# Redesigning a minibinder for a beta-hydroxyacyl-ACP dehydratase

The target is a beta-hydroxyacyl-ACP dehydratase from Phycisphaerae.

Target sequence: MSGGHNVPNTMIKTILEQDGDRIRATCDLSGDEDFLKDHFPTFPIMPGVMMLEVLVQAARHLLPDQDEAPWVLEGVKAMKYGQMVRPGETLEVEIIRGKTSEEGSVTFKGGGVLRRGAGIRGDGETVLSGRFTMRKRCDRSRG

Starting binder sequence: GFPEFYSRLRIAFPDPEEEEEYLRSMLEEAVAVKERLEEMLEESEDEREREILRKALEEADEYEEEISKALREVLERMR

Predicted complex (target, then binder):
Amino acid sequence: MSGGHNVPNTMIKTILEQDGDRIRATCDLSGDEDFLKDHFPTFPIMPGVMMLEVLVQAARHLLPDQDEAPWVLEGVKAMKYGQMVRPGETLEVEIIRGKTSEEGSVTFKGGGVLRRGAGIRGDGETVLSGRFTMRKRCDRSRG
Amino acid sequence: GFPEFYSRLRIAFPDPEEEEEYLRSMLEEAVAVKERLEEMLEESEDEREREILRKALEEADEYEEEISKALREVLERMR
């Protein structure tokens, strides 16, 4: 699997909806994830780095699948953070693909909300929201 | 931990300006976490819970400091 030769892609649990330019998907935080052991040992919460990884993994579903190089995060813009996601909860993300630049970078608008159950206090609150760009990773050293 | 997360991001950001923007975004996330933990601490009447939240805030402070260190290193590389 050429797209996975550098980065495992296992955070997306369910794709709820997908069009050519839009995807909604979920990531369940079971509490057993290795990254929770360090973040934080006394009060586990999903790291923002892993939230962005969920956005990146979801966005790859909106990009051409090629054998040459994986699509990777290029940059973030105006990303805002709100509620935490804790063990037993779910991050539901929505990603909308925007323009492709002349250099081949793709812009996305994306974010996610907290899911803990319909009617439960805090359900649906914003976890993160903003824009990010992705590009194909350059495998060659520039220097 | 953050060193592992950061190491993965450095591989993904060959341009230091993009790495700077990412790290500033992570700093904002760290601030938001601390704000949520402080709100919980202000509302808590359970001393055991309060002790857990104080320790979590200390851990969040350390996390924020590691991001700040990484950001300073990126800025030094850009001169």

Every structure here, and every judgment that binding rises, falls or holds steady, comes from computation rather than measurement.

## 1. Y63T

Tyr63, in the binder's third helix, lies against the target's His39 and Phe40. Is the Y63T candidate predicted to bind more strongly?

No, it appears to bind far more weakly. Threonine loses His39 and only grazes Phe40, so reaching this target loop probably takes a large side chain. The starting design remains the parent sequence.

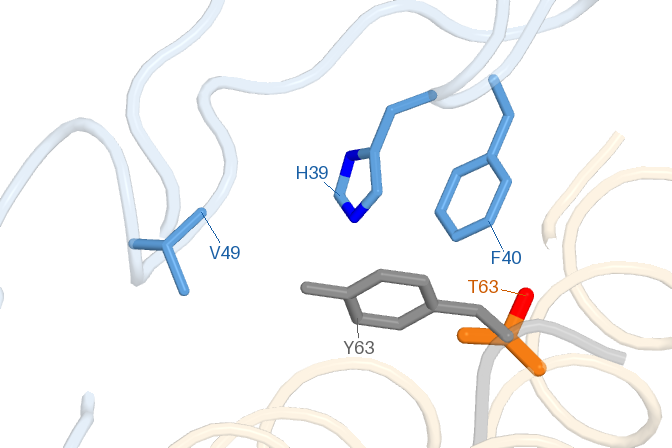
Y63T beside the target's His39, Phe40 and Val49, with the old side chain gray, the new one orange and target residues blue. Throughout, dashed lines are the polar contacts of just the one model drawn; the discussion ignores those that don't recur across predictions.

## 2. R8W

Arg8, in the binder's first helix, just brushes the target's Val7. Suppose R8W were introduced: what would happen to binding?

It would likely improve. Tryptophan settles against the target's Phe35 and Met50, plausibly burying nonpolar surface that suits a broad ring better than a charged chain. R8W joins the parent sequence.

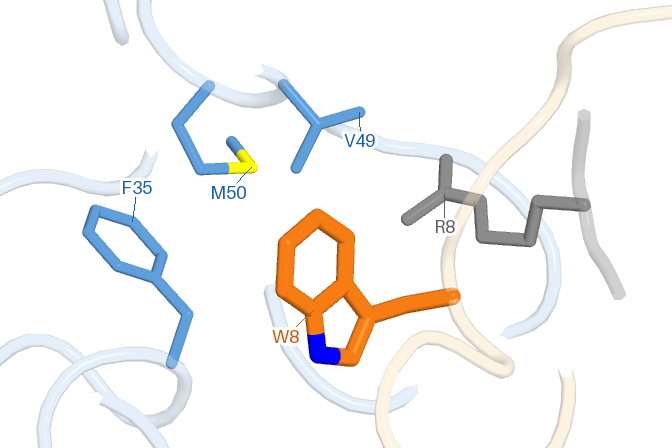
R8W near the target's Phe35, Val49 and Met50, with the old binder overlaid on the new pose.

## 3. E43D

Glu43, in the binder's second helix, forms a salt bridge with the target's Arg121. How does E43D look for binding?

Unremarkable, with predicted binding about the same. The shorter aspartate finds no lasting partner, which suggests the bridge contributes little. The parent sequence keeps Glu43.

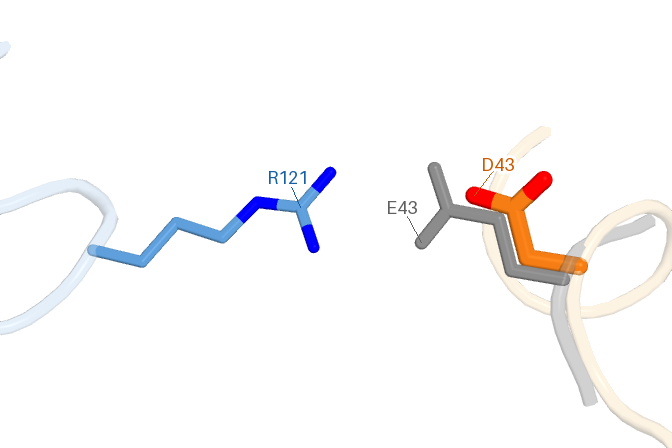
E43D and the target's Arg121.

## 4. M40Y and E59I

The binder's Met40, in helix two, touches the target's Phe43. Glu59, in helix three, rests against the target's Phe40 and Thr42, hydrogen bonding to Thr42's side chain and backbone. How do M40Y and E59I together alter the interaction?

The predicted interaction is greatly diminished, and neither is kept. Tyr40 retains Phe43 and adds the target's Met84, while Ile59 touches Phe40 and Pro41 but cannot make the bonds to Thr42. Losing that polar anchor is a plausible cause, though the bulkier tyrosine could also be responsible.

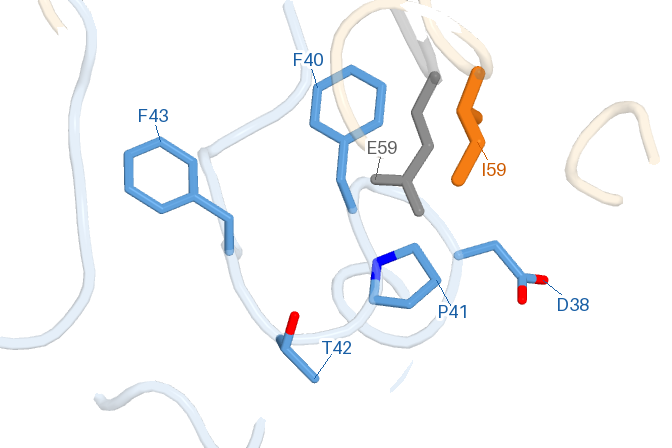
E59I beside the target's Phe40, Pro41, Thr42 and Phe43.

## 5. A32I and A60M

The binder's Ala32, in helix two, sits against the target's Tyr81, and Ala60, in helix three, against Phe40. Which binds more strongly, the candidate with A32I and A60M or the parent sequence?

The parent sequence, by a wide predicted margin, so it stays. Ile32 trades Tyr81 for the target's Gly82, and Met60 still meets Phe40. Either larger side chain may crowd a close fit, but their effects cannot be separated.

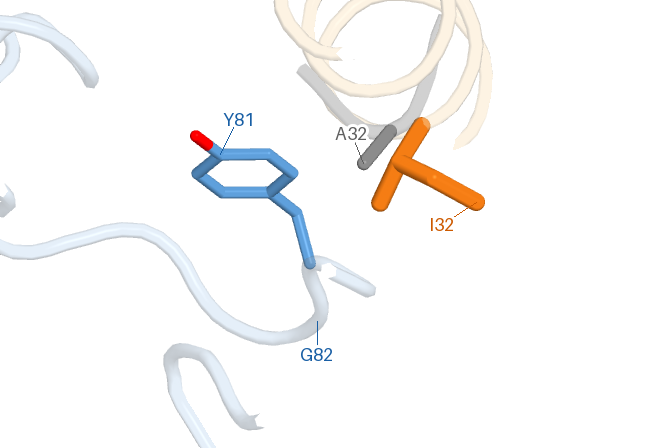
A32I beside the target's Tyr81 and Gly82.

## 6. K55F

Lys55, in the binder's third helix, runs alongside the target's Thr42. Is K55F expected to keep, gain or lose binding?

It is likely to lose binding and is set aside. Phenylalanine makes only glancing contact with Thr42, and the binder's Glu59 loses its hydrogen bonds to that residue. A long, flexible, positively charged side chain may suit this polar edge better than a rigid ring.

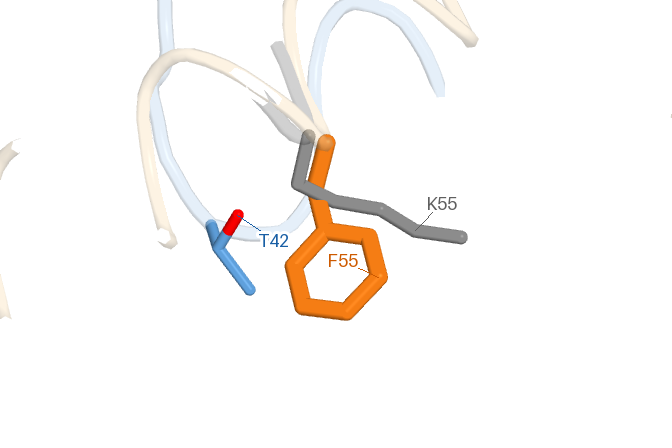
K55F and the target's Thr42.

## 7. E29Q

Glu29, in the binder's second helix, contacts the target's Gly48 and Tyr81 and hydrogen bonds to the Gly48 backbone. Is the E29Q candidate predicted to bind more strongly?

No, it appears weaker, and the parent sequence is unchanged. Glutamine keeps both neighbors but bonds to the backbone of the target's Met46 instead. It may be giving up a better hydrogen bond without adding nonpolar surface in return.

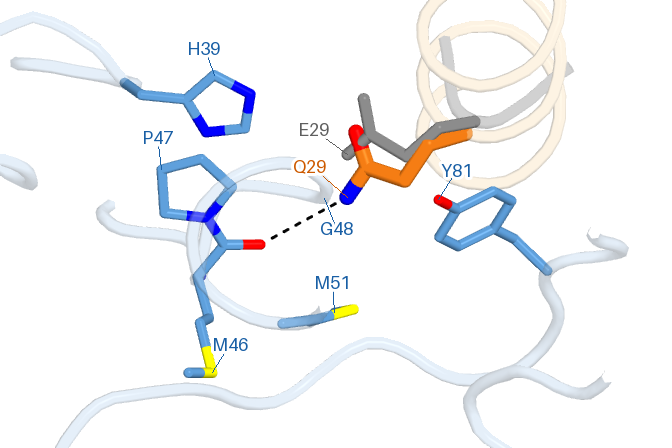
E29Q among the target's His39, Met46, Gly48 and Tyr81.

## 8. A60S

The binder's Ala60 faces the target's Phe40. If A60S were introduced alone, what would happen to binding?

Probably little at all. Serine keeps the Phe40 contact, so the site seems to tolerate a small polar side chain. The parent sequence retains alanine.

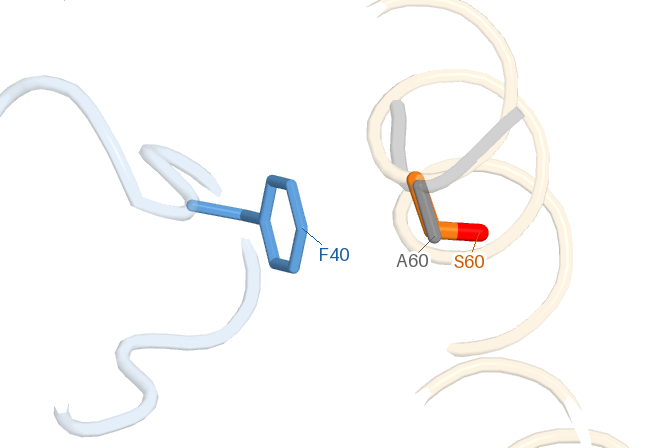
A60S and the target's Phe40.

## 9. R36Q and K55R

Arg36, in the binder's second helix, hydrogen bonds to the backbone of the target's Gly82 and lies along Gln83 and Met84. The binder's Lys55 touches Thr42. How do R36Q and K55R look together?

Predicted binding is essentially unchanged, and the pair is not adopted. Gln36 bonds to the backbones of Gly82 and Met84, while Arg55 stays against Thr42. Each seems to preserve its predecessor's role, though opposing effects could be cancelling.

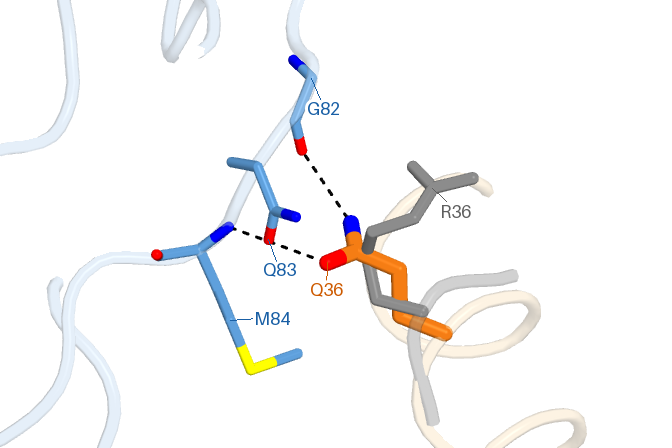
R36Q beside the target's Gly82, Gln83 and Met84.

## 10. A56L

Ala56, in the binder's third helix, sits against the target's Phe43. What does A56L do to the interaction?

It is predicted to weaken it sharply, so alanine stays. Leucine touches both Thr42 and Phe43, but the binder shifts on the target and its Leu37 loses Phe43. The extra bulk probably acts as a wedge.

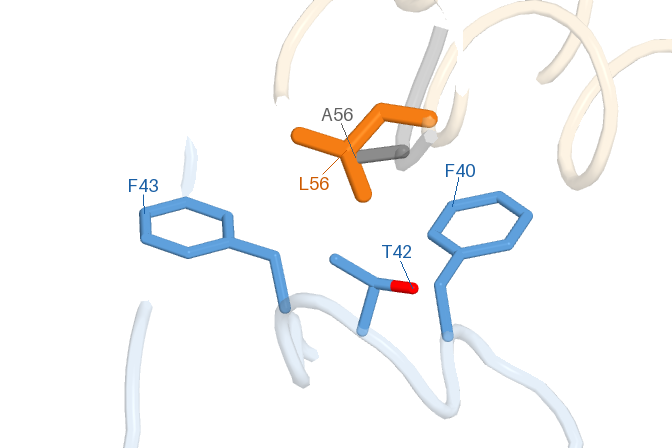
A56L beside the target's Phe40, Thr42 and Phe43.

## 11. R10P and R36Y

Arg10, in the binder's first helix, has no consistent target contact, while Arg36 bonds to the target's Gly82 backbone and touches Gln83 and Met84. How does a candidate with R10P and R36Y rank against the parent sequence?

The parent sequence is expected to bind more strongly and is retained. Tyr36 reaches the target's Phe43, Ile45, Met84 and Arg86 but gives up the backbone bond. Pro10 stays clear of the target, yet proline tends to disrupt helices, so either substitution could explain the loss.

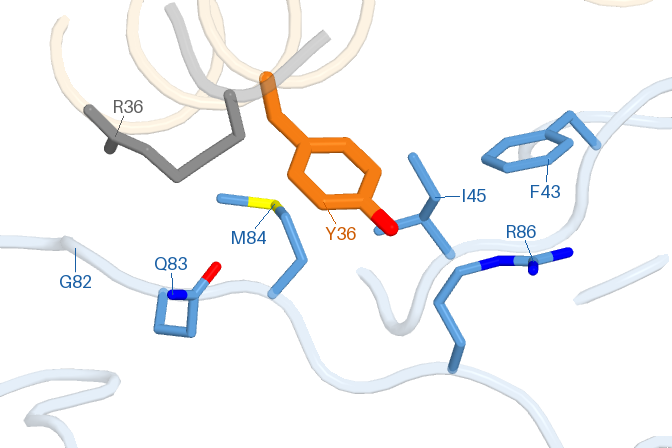
R36Y among the target's Phe43, Ile45, Gly82, Met84 and Arg86.

## 12. A32G and I52V

The binder's Ala32 touches the target's Tyr81, and Ile52, in helix three, touches Thr42. Should A32G with I52V keep, gain or lose binding?

The candidate is likely to lose binding and goes no further. Val52 still reaches Thr42, but Gly32 has no side chain to offer Tyr81 and may loosen the helix. That makes glycine a reasonable suspect, without clearing valine.

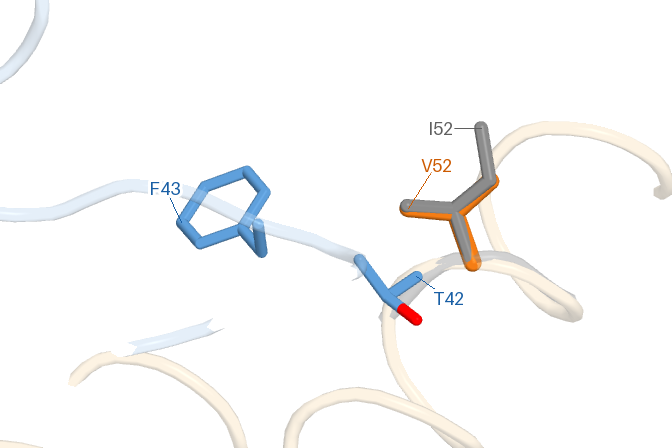
I52V beside the target's Thr42 and Phe43.

## 13. Y6M and E29F

Tyr6, in the binder's first helix, hydrogen bonds to the target's His39 and touches Val49. The binder's Glu29 bonds to the Gly48 backbone and lies against Tyr81. Is the candidate with Y6M and E29F predicted to bind more strongly?

Yes, it appears stronger, and both enter the parent sequence alongside R8W. Met6 makes no persistent target contact, while Phe29 nestles among the target's His39, Pro47, Gly48, Met51 and Tyr81. Filling this largely nonpolar pocket could repay the lost hydrogen bonds in a way glutamine could not, although the credit belongs to the pair.

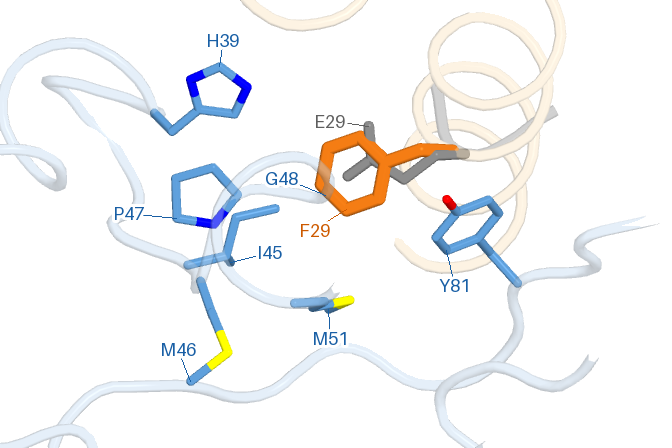
E29F among the target's His39, Pro47, Gly48, Met51 and Tyr81.

## 14. P14G

Pro14, in the loop between the binder's first two helices, skims the target's Arg135. Suppose it were replaced, as P14G: how would binding respond?

It would probably weaken a great deal, so proline stays. Glycine is just as marginal a neighbor of Arg135, but the binder's Phe5 and Trp8 lose contacts near the target's N-terminus. Proline's rigidity may help hold the first helix in place.

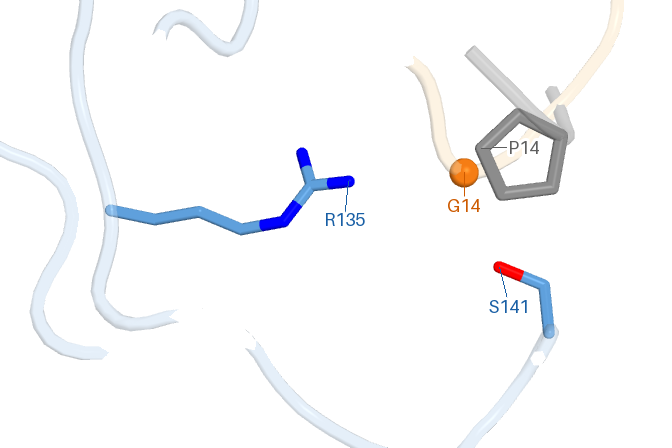
P14G near the target's Arg135 and Ser141.

## 15. A12L

Ala12, in the binder's first helix, has only slight contact with the target's Arg135. How does A12L look for binding?

Poor: predicted binding deteriorates, and it is dropped. Leucine gains no firm contact, while the binder's Phe5 loses the target's Gly3 and Trp8 loses Ser2. The larger side chain may nudge the helix, though the contacts offer no clear explanation.

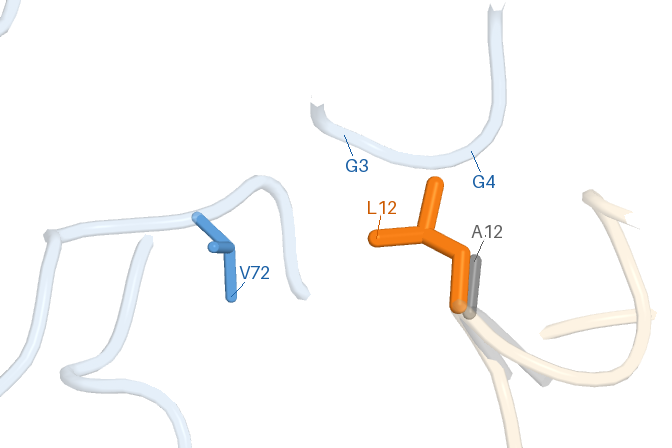
A12L near the target's Gly3, Gly4 and Val72.

## 16. A56I

The binder's Ala56 still rests against the target's Phe43. How does A56I alter the interaction?

The modelled interaction is much diminished, and alanine is kept. Isoleucine reaches Thr42 and Phe43, but the binder's Met40 and Leu53 lose Phe43, and Ile52 loses Thr42. As with leucine, a bigger side chain seems to push its neighbors away from the target.

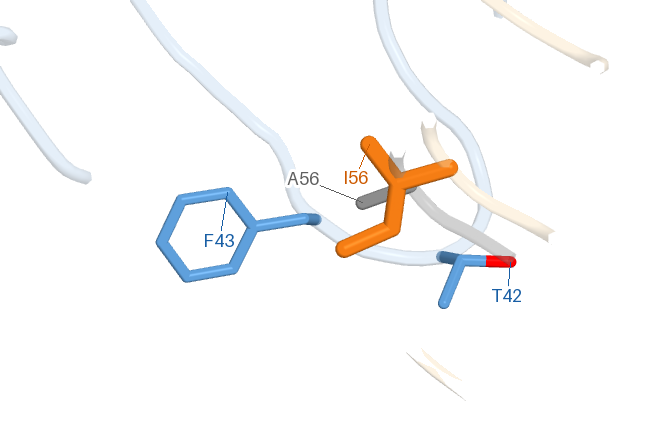
A56I beside the target's Thr42 and Phe43.

## 17. S7R

Ser7, in the binder's first helix, has no regular partner on the target. Which binds more strongly, S7R or the parent sequence?

Neither; they look equivalent in the predictions. Arginine also finds no partner, so this position probably faces solvent. The parent sequence keeps serine.

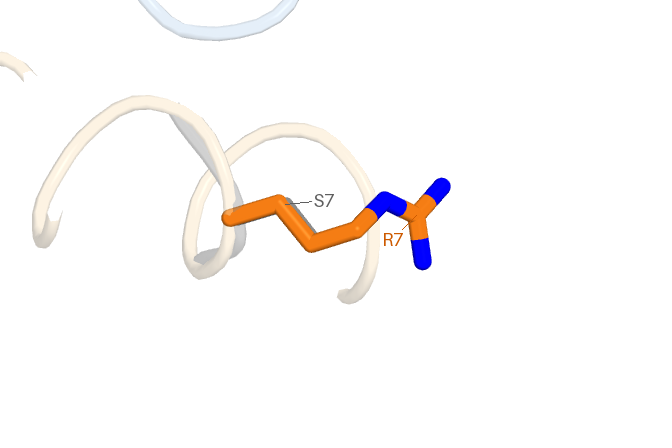
S7R, with no target residue close enough to be drawn.

## What the predictions favor

The best design carries Y6M, R8W and E29F, and is predicted to bind far better than the starting binder, with a confidently modelled interface.

Final binder sequence: GFPEFMSWLRIAFPDPEEEEEYLRSMLEFAVAVKERLEEMLEESEDEREREILRKALEEADEYEEEISKALREVLERMR

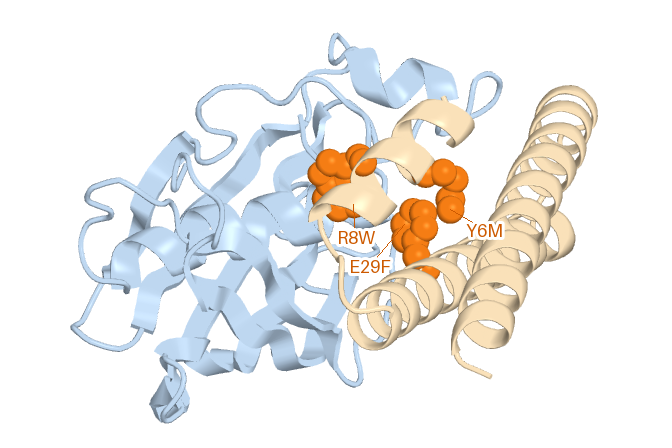
The final complex, with the target pale blue, the binder pale orange and side chains that differ from the start as orange spheres.

The predictions favor aromatic side chains where the target has room for them. The binder's Tyr63 covers the target's His39 and Phe40, and Phe29, introduced with Met6, fills the pocket between His39 and Tyr81. Trp8 helps too, although its partners are uncertain: it first meets the target's Phe35 and Met50 but ends up along Met1 to Gly4. The binder's Tyr22 and Met26, never varied, add nonpolar contact with the target's Val49 and Leu52.

Where the fit is close, small residues fare best. Binder position 56 calls for alanine against the target's Phe43, position 60 takes alanine or serine, and alanine is the safest choice at 12 and 32. Polar partners seem to suit the target's loop edges: Glu59 and a lysine or arginine at 55 beside the target's Thr42, and an arginine or glutamine at 36 for the Gly82 backbone. Some of that evidence comes from paired substitutions. Binder positions 7 and 43 look tolerant.

The predictions argue against adding bulk at binder positions 12 and 56, shrinking Tyr63, placing a ring at 55 or glutamine at 29, and trading the rigid Pro14 for glycine.